# Fitting a Minibinder to a RelE/ParE Family Toxin

A binding site that mixes greasy side chains with charged ones poses a chemical problem: a partner has to cover the hydrophobic surface without stranding nearby charges away from water. The site here, on a type II toxin-antitoxin system RelE/ParE family toxin from Parabacteroides, set phenylalanines, isoleucines and a valine among glutamates and arginines.

The target sequence, possibly one domain of the protein: MDGQLSRKKVIGSPIYEESLERIFVEGIERFGIFQARKYLEHILNTVEKLENDYPYYPECRHLATKSRMYRNIILDSHLIIYRITEERIEVLDIVHSASSMRKIKQARNIHIE

The starting minibinder, 91 residues long: MFERFKRRMKKFFREIVKVVRKLFGEDSPEAKEIIRILREVVENLSEESFDEAERRAQSFDEESKELLLVVLEVMRNMYRKAKEKEEEKAQ

Modelled complex:
């Protein structure tokens, strides 16, 4: 009946959404609209697929927990930080790959209603 | 809700304006028209405003059209999310 327990709803934090907008605008300025669109679509598709793909990305080393709930996706220049809960997948932030350990750890404090 | 959403939209619009002016030149007639179209959407947020802006985008060259359509898509998604939150509160 409901034998598939792998699918979970994906929701993005307000912080993630603002970061993505900034990355998009910076992308237009630096690389032009066509490349910025491609990268934006890549990020959005990757996040959409988390509905099913959430078990397969590595644990975020800076946010180790017993349940290994904090994960990251490594893209070209950025990390997408998300957490797995019983009810849903919460995309917390997207940060530059060179971001400090302190900045990455702060994603733990991001609240999503 | 509308207040926080409107601040986000205005901030995004202002950042887009800076980029458009940098790419096309501050005195470019094309940049001015792109900015005018986007400003009219920001000042009258509705599905109809987005639809009209997309129709106006069709008259631009490929690069400018792509910029307008993608920016409008981002703005429309922000708008629809804000509407969803309002509808959830009304329930």
């Amino acid at each position: 009946m409901d034998g598939q327990l792998s699918r979970k709803k994906v929701i993005g934090s307000p912080i993630y959404e603002e970061s993505l907008e900034r990355i998009f605008v910076e992308g237009i300025e630096r690389f032009g609209i066509f490349q910025a669109r491609k990268y934006l679509e890549h990020i959005l598709n990757t996040v959409e697929k988390l509905e099913n793909d959430y078990p397969y990305y590595p644990e975020c080393r800076h946010l180790a927990t017993k349940s290994r709930m904090y994960r990251n996706i490594i893209l070209d220049s950025h990390l997408i930080i998300y957490r797995i809960t019983e009810e849903r997948i919460e995309v917390l932030d997207i940060v530059h790959s060179a971001s400090s350990m302190r900045k990455i750890k702060q994603a733990r404090n991001i609240h999503i209603e | 809700m509308f207040e926080r959403f409107k601040r986000r939209m205005k901030k995004f619009f202002r950042e887009i304006v800076k980029v458009v002016r940098k790419l096309f030149g501050e005195d470019s007639p094309e940049a001015k028209e792109i900015i005018r179209i986007l400003r009219e959407v920001v000042e009258n947020l509705s599905e109809e405003s987005f639809d009209e802006a997309e129709r106006r985008a069709q008259s631009f060259d490929e690069e400018s059209k792509e910029l307008l359509l993608v920016v409008l898509e981002v703005m429309r998604n922000m708008y629809r999310k804000a509407k969803e939150k309002e509808e959830e509160k009304a329930q």

Every structure and every effect of a substitution was computed, not measured.

The binder met the target with two helices. On helix 1, Phe12 rested against target Glu21, Phe24 and Val25, flanked by salt bridges from Arg8 and Lys22. On helix 4, Val70 touched target Phe24, Ile33 and Arg37. Each variant was built on the current lead, initially this starting design.

## 1. Binder Arg8 and Lys81

With glutamine in place of Arg8 and glutamate in place of Lys81, predicted binding fell. Arg8 had formed salt bridges with target Glu17 and Glu21, whereas glutamine offered a hydrogen bond and packing to Glu21. On helix 4, Glu81 turned a salt bridge with target Glu17 into a meeting of like charges. Binder Lys85 picked up Glu17, apparently without making up the loss, and the variant was dropped.

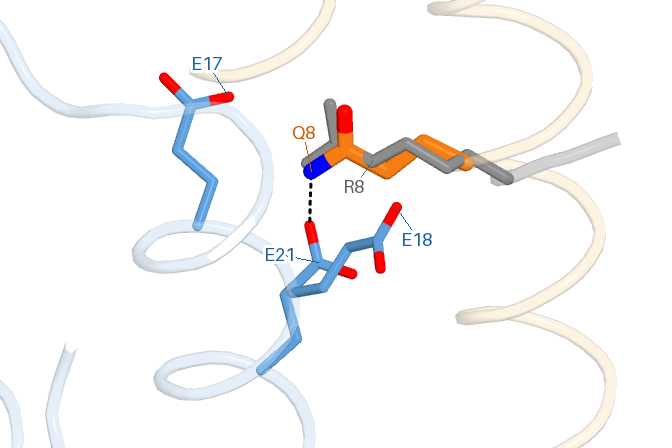
Glutamine (orange) in place of binder Arg8 (gray), with target Glu17, Glu18 and Glu21 (blue). The close-ups each come from a single predicted structure, whose polar contacts are dashed; the discussion ignores those that don't recur across predictions.

## 2. Binder Phe12, Lys22 and Val70

Valine in place of Phe12, arginine in place of Lys22 and glutamate in place of Val70 yielded a binder predicted to grip far less firmly than the current lead. No reliable pose emerged. Shrinking one side chain and charging another beside target Phe24 may have spoiled the hydrophobic center. The lead stood.

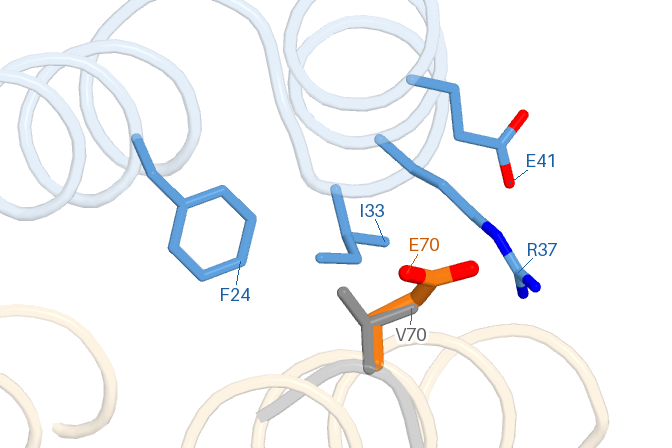
Glutamate in place of binder Val70, laid onto the earlier pose, with target Phe24, Ile33 and Arg37.

## 3. Binder Arg4, Glu66 and Val71

According to the prediction, serine in place of Arg4, aspartate in place of Glu66 and serine in place of Val71 made the binder much worse at holding the target. Arg4 and Val71 had only grazed it, but Glu66 had lain against target Ile33 and Phe34 and paired with Arg37. Aspartate's shorter reach was one possible cause, though the pose was too uncertain to tell. None was kept.

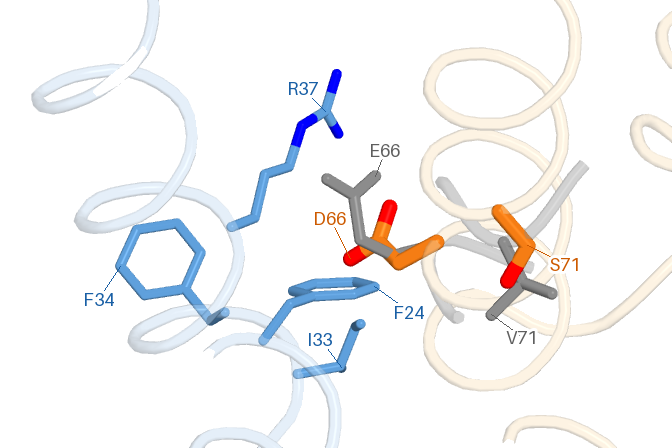
Aspartate in place of binder Glu66 and serine in place of Val71, with target Phe24, Ile33, Phe34 and Arg37.

## 4. Binder Arg8, Val19 and Leu23

Given lysine in place of Arg8, asparagine in place of Val19 and tyrosine in place of Leu23, the binder was expected to bind far less tightly. Val19 had nestled against target Ile28 and Glu29, where a polar amide might fit poorly. Without a dependable pose, these helix 1 substitutions could not be disentangled, and all were discarded.

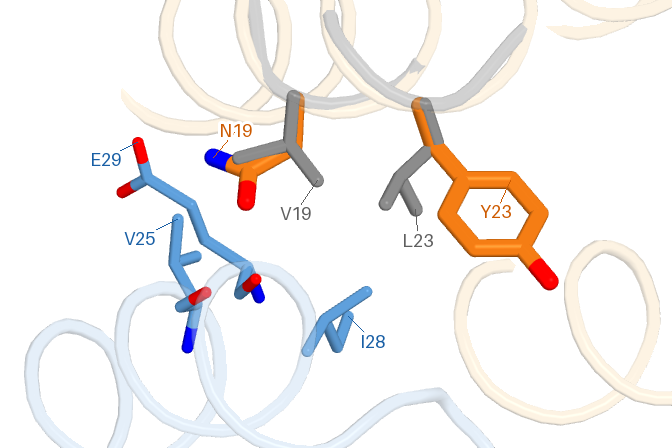
Asparagine in place of binder Val19 and tyrosine in place of Leu23, laid onto the earlier pose, with target Val25, Ile28 and Glu29.

## 5. Binder Lys22, Glu63 and Val71

The variant with asparagine in place of Lys22, leucine in place of Glu63 and phenylalanine in place of Val71 had a much looser modelled grip. Asn22 traded a salt bridge with target Glu29 for a hydrogen bond, and Leu63 lost touch with target Phe34. Phe71 reached target Ile28, but binder Phe12, Glu15 and Val19 each lost packing, suggesting that the new ring crowded helix 1. The lead was unchanged.

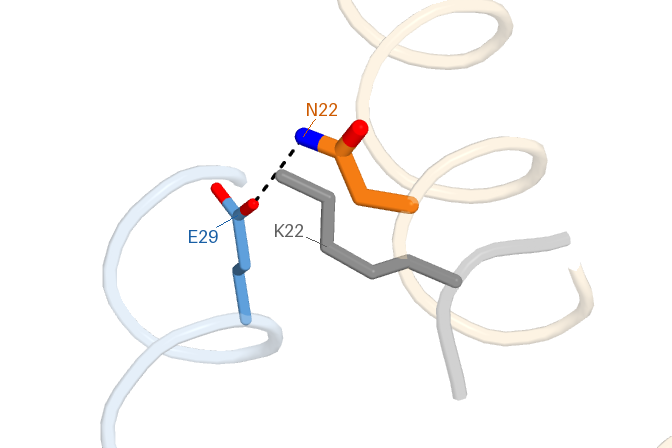
Asparagine in place of binder Lys22, with target Glu29.

## 6. Binder Phe12, Glu63 and Leu67

Introducing methionine in place of Phe12, arginine in place of Glu63 and serine in place of Leu67 left predicted binding about steady. Methionine, long and hydrophobic, covered target Glu21, Phe24 and Val25 as the ring had. Arg63 let go of target Phe34 and Ser67 only brushed Ile33. New packing by binder Val70 on target Phe34, and binder Val74 on target Leu40, may have compensated. The tie did not displace the lead.

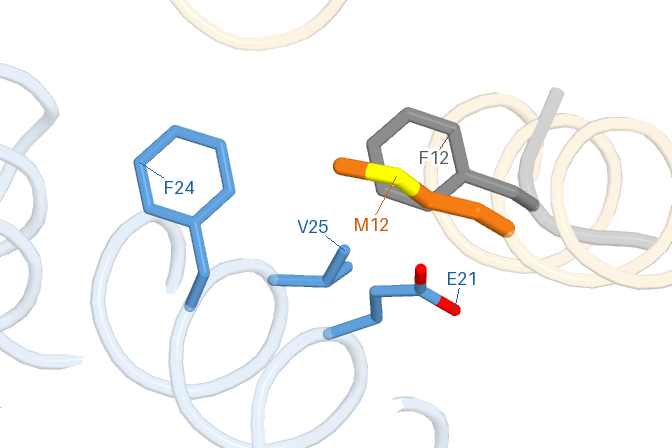
Methionine in place of binder Phe12, with target Glu21, Phe24 and Val25.

## 7. Binder Arg8, Ile16 and Glu66

With alanine in place of Arg8, glutamine in place of Ile16 and lysine in place of Glu66, predicted binding fell sharply. The variant could not be placed with confidence and was dropped. Plausibly, it suffered from depriving target Glu17 and Glu21 of a positive partner, offering target Val25 a polar neighbor, or setting lysine near target Arg37.

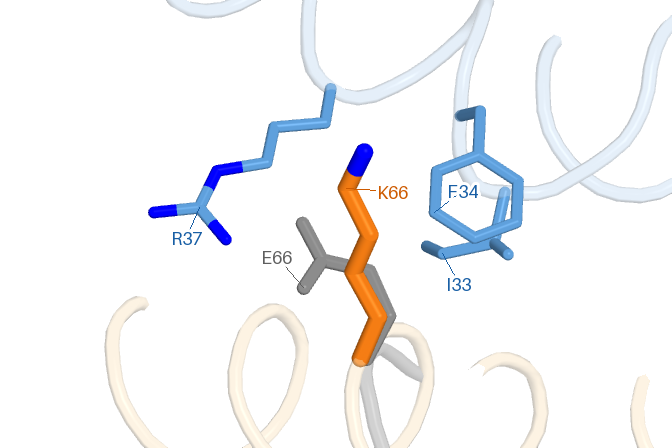
Lysine in place of binder Glu66, laid onto the earlier pose, with target Ile33, Phe34 and Arg37.

## 8. Binder Glu15 and Val74

Arginine in place of Glu15 and asparagine in place of Val74 yielded a binder computed to grip less firmly. Arg15 still touched target Val25 but brought its positive charge close to target Arg22. Asn74 gave up valine's packing against target Phe24. Repulsion, lost hydrophobic contact or both could have been responsible, and neither substitution was kept.

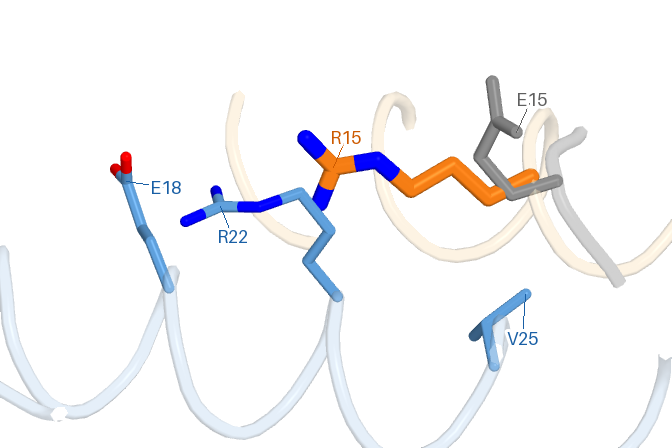
Arginine in place of binder Glu15, with target Glu18, Arg22 and Val25.

## 9. Binder Phe12 and Lys22

In the prediction, isoleucine in place of Phe12 and arginine in place of Lys22 made the binder worse at holding the target. Arginine preserved the salt bridge with target Glu29, while isoleucine lost target Phe24 and Val25, retaining only Glu21. That made the shorter, branched side chain at position 12 the likelier cause. The lead stayed.

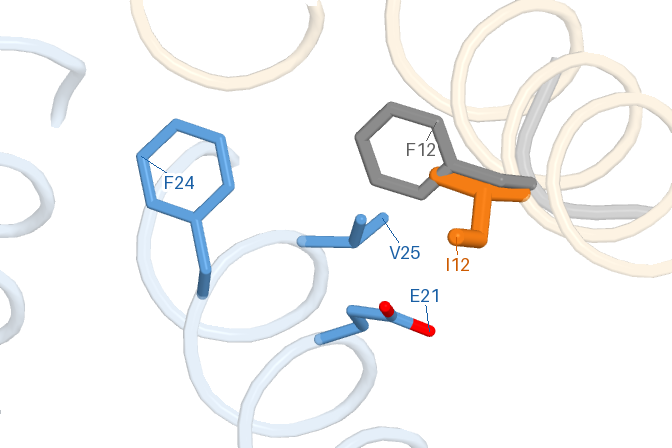
Isoleucine in place of binder Phe12, with target Glu21, Phe24 and Val25.

## 10. Binder Arg8, Glu15 and Leu67

After receiving glutamate in place of Arg8, lysine in place of Glu15 and tyrosine in place of Leu67, the binder was expected to bind less tightly. Lys15 stayed against target Val25, and Tyr67 reached target Ile28 as well as Ile33. Glu8, however, lost arginine's salt bridges and faced target Glu21 with a like charge, probably outweighing the extra packing. The variant was set aside.

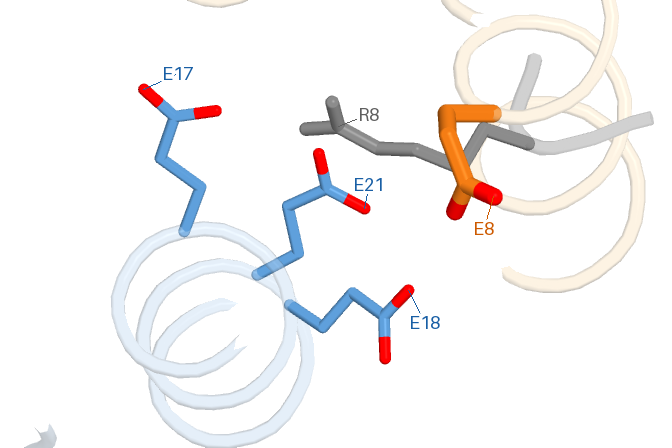
Glutamate in place of binder Arg8, with target Glu17, Glu18 and Glu21.

## 11. Binder Val70 and Glu73

The variant with tyrosine in place of Val70 and isoleucine in place of Glu73 had a looser predicted grip. Tyr70 kept target Phe24 and Arg37 and hydrogen-bonded to Glu41, but left Ile33, perhaps being too long for valine's niche. Ile73 lost glutamate's faint contact with target Arg37. Neither went forward.

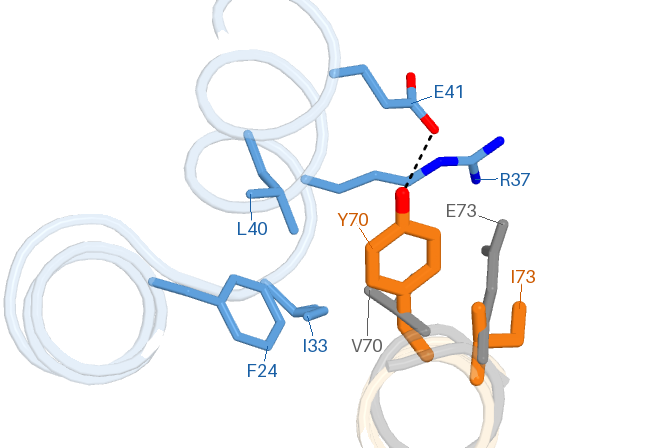
Tyrosine in place of binder Val70 and isoleucine in place of Glu73, with target Phe24, Ile33, Arg37 and Glu41.

## 12. Binder Glu15 and Val70

Introducing aspartate in place of Glu15 and threonine in place of Val70 gave tighter predicted binding. Threonine, shaped like valine but bearing a hydroxyl, retained the packing against target Phe24, Ile33 and Arg37 and added a hydrogen bond to Arg37. Asp15 remained against target Val25. The new bond was a plausible source of the gain, though neither substitution was tested alone. This variant became the current lead.

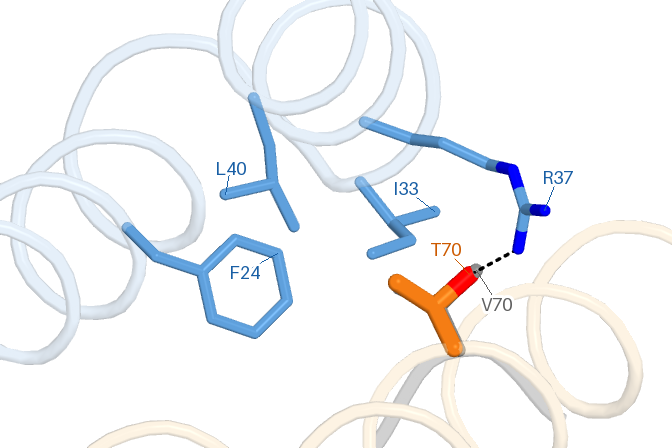
Threonine in place of binder Val70, with target Phe24, Ile33, Arg37 and Leu40.

## 13. Binder Phe12, Asp15 and Glu73

With histidine in place of Phe12, leucine in place of Asp15 and valine in place of Glu73, computed binding dropped steeply. There was no trustworthy pose to inspect. Histidine may have been too polar for target Phe24 and Val25, and valine could not supply the salt bridge that Glu73 made with target Arg37 in the current lead. That lead was retained.

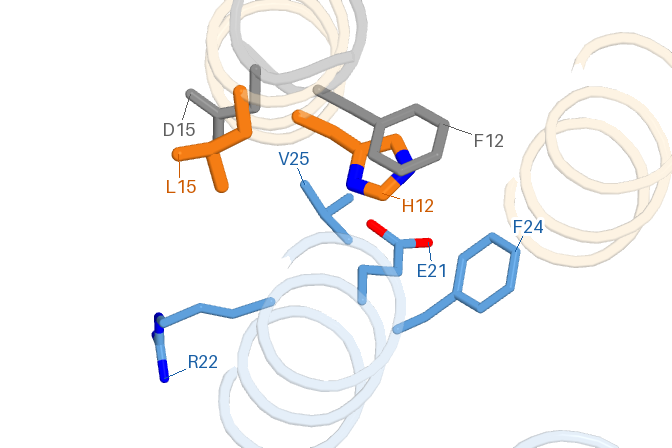
Histidine in place of binder Phe12 and leucine in place of Asp15, with target Glu21, Arg22, Phe24 and Val25.

## 14. Binder Pro29, Glu62 and Glu66

Lysine in place of Pro29, alanine in place of Glu62 and tyrosine in place of Glu66 yielded a binder predicted to grip about as firmly. The first two positions had little or no target contact. Tyr66 lost the salt bridge but still lay against target Ile33, Phe34 and Arg37, suggesting that a large ring could stand in for the charge. The lead did not change.

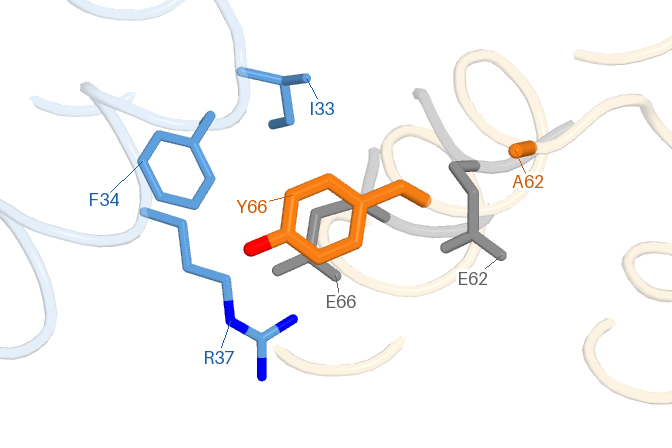
Tyrosine in place of binder Glu66 and alanine in place of Glu62, with target Ile33, Phe34 and Arg37.

## 15. Binder Leu23, Met78 and Lys83

According to the prediction, arginine in place of Leu23, isoleucine in place of Met78 and leucine in place of Lys83 made the binder better at holding the target. Leu23 had skimmed target Ile28 and Glu29; Arg23 settled against Glu29, while binder Lys22 lost its packing there. Ile78 touched target Glu21 as methionine had, and position 83 stayed off the interface. Extra positive charge near target Glu29 may have helped, but the contacts did not single out a cause. All three entered the current lead.

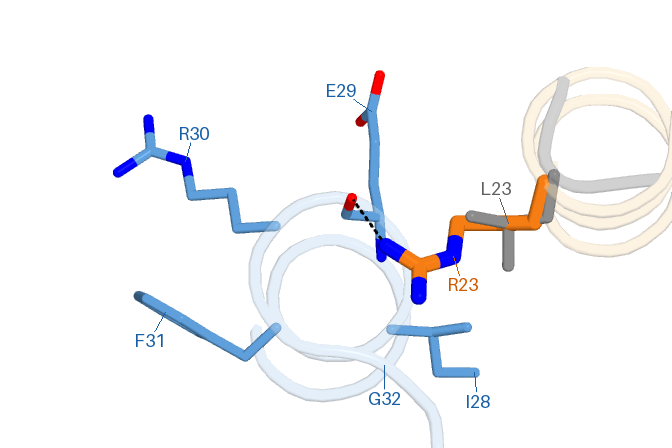
Arginine in place of binder Leu23, with target Ile28, Glu29 and Arg30.

## 16. Binder Glu63 and Val74

Given tyrosine in place of Glu63 and leucine in place of Val74, the binder was expected to bind about as tightly as the current lead. Tyr63 spread from target Phe34 onto Gly32 and Ile33, hydrogen-bonding to the Ile33 backbone. Leu74 firmed up glancing contacts with target Phe24 and Leu40, while binder Ile78 lost target Glu21. Why the added contacts brought no gain was unclear, and the pair was not adopted.

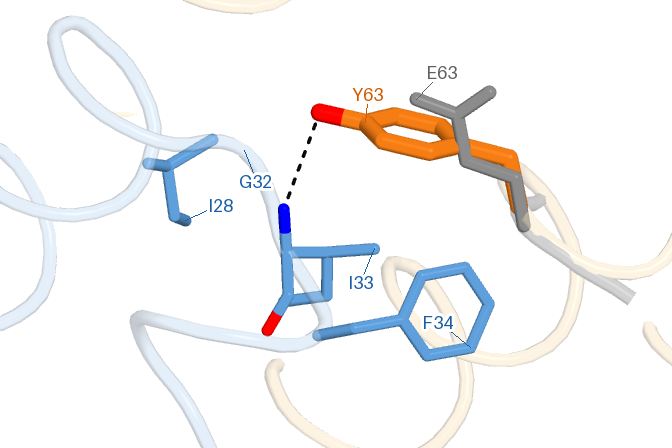
Tyrosine in place of binder Glu63, with target Gly32, Ile33 and Phe34.

## 17. Binder Glu66 and Leu67

The variant with methionine in place of Glu66 and glutamate in place of Leu67 had a far looser modelled grip. Met66 kept target Phe34 but lost Ile33 and the salt bridge to Arg37, and binder Thr70 lost its hydrogen bond to that arginine. Glu67 put a charge against hydrophobic target Ile33. Disturbing these neighboring contacts together probably caused the drop, and the lead held.

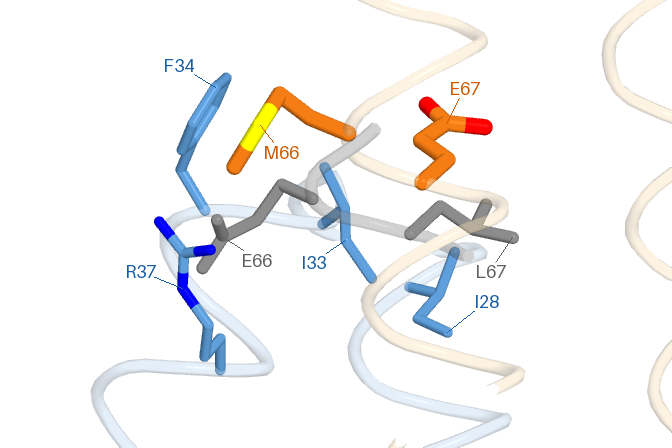
Methionine in place of binder Glu66 and glutamate in place of Leu67, with target Ile33, Phe34 and Arg37.

## What the predictions favored

The best design was variant 15, predicted to bind far better than the start. It carried Asp15, Arg23, Thr70, Ile78 and Leu83.

Its sequence: MFERFKRRMKKFFRDIVKVVRKRFGEDSPEAKEIIRILREVVENLSEESFDEAERRAQSFDEESKELLLTVLEVMRNIYRKALEKEEEKAQ

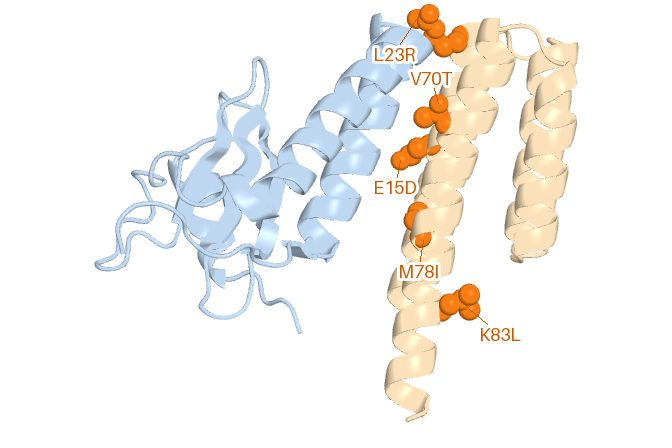
The final complex, with the target pale blue, the binder pale orange and side chains that differ from the start as orange spheres.

Because substitutions always came in groups, the preferences at single positions were inferences. On binder helix 1, the predictions favored a long hydrophobic side chain at 12, phenylalanine or methionine, over target Phe24 and Val25, with binder Ile16 and Val19 extending the greasy strip. On helix 4, they favored a compact residue at 70, especially threonine, which could both pack and hydrogen-bond to target Arg37. Position 66 accepted glutamate or tyrosine, each spanning target Ile33, Phe34 and Arg37.

Around that center, the predictions favored complementary charges: binder Arg8 and Lys81 toward the target's Glu17 and Glu21 patch, binder Lys22 and Arg23 toward target Glu29, and binder Glu73 toward target Arg37. An acid also suited binder position 15, near target Arg22. The binder features to avoid were acids at 8 or 81, short branched or polar residues at 12, and charge at 67 or 70 against the target's hydrophobic surface.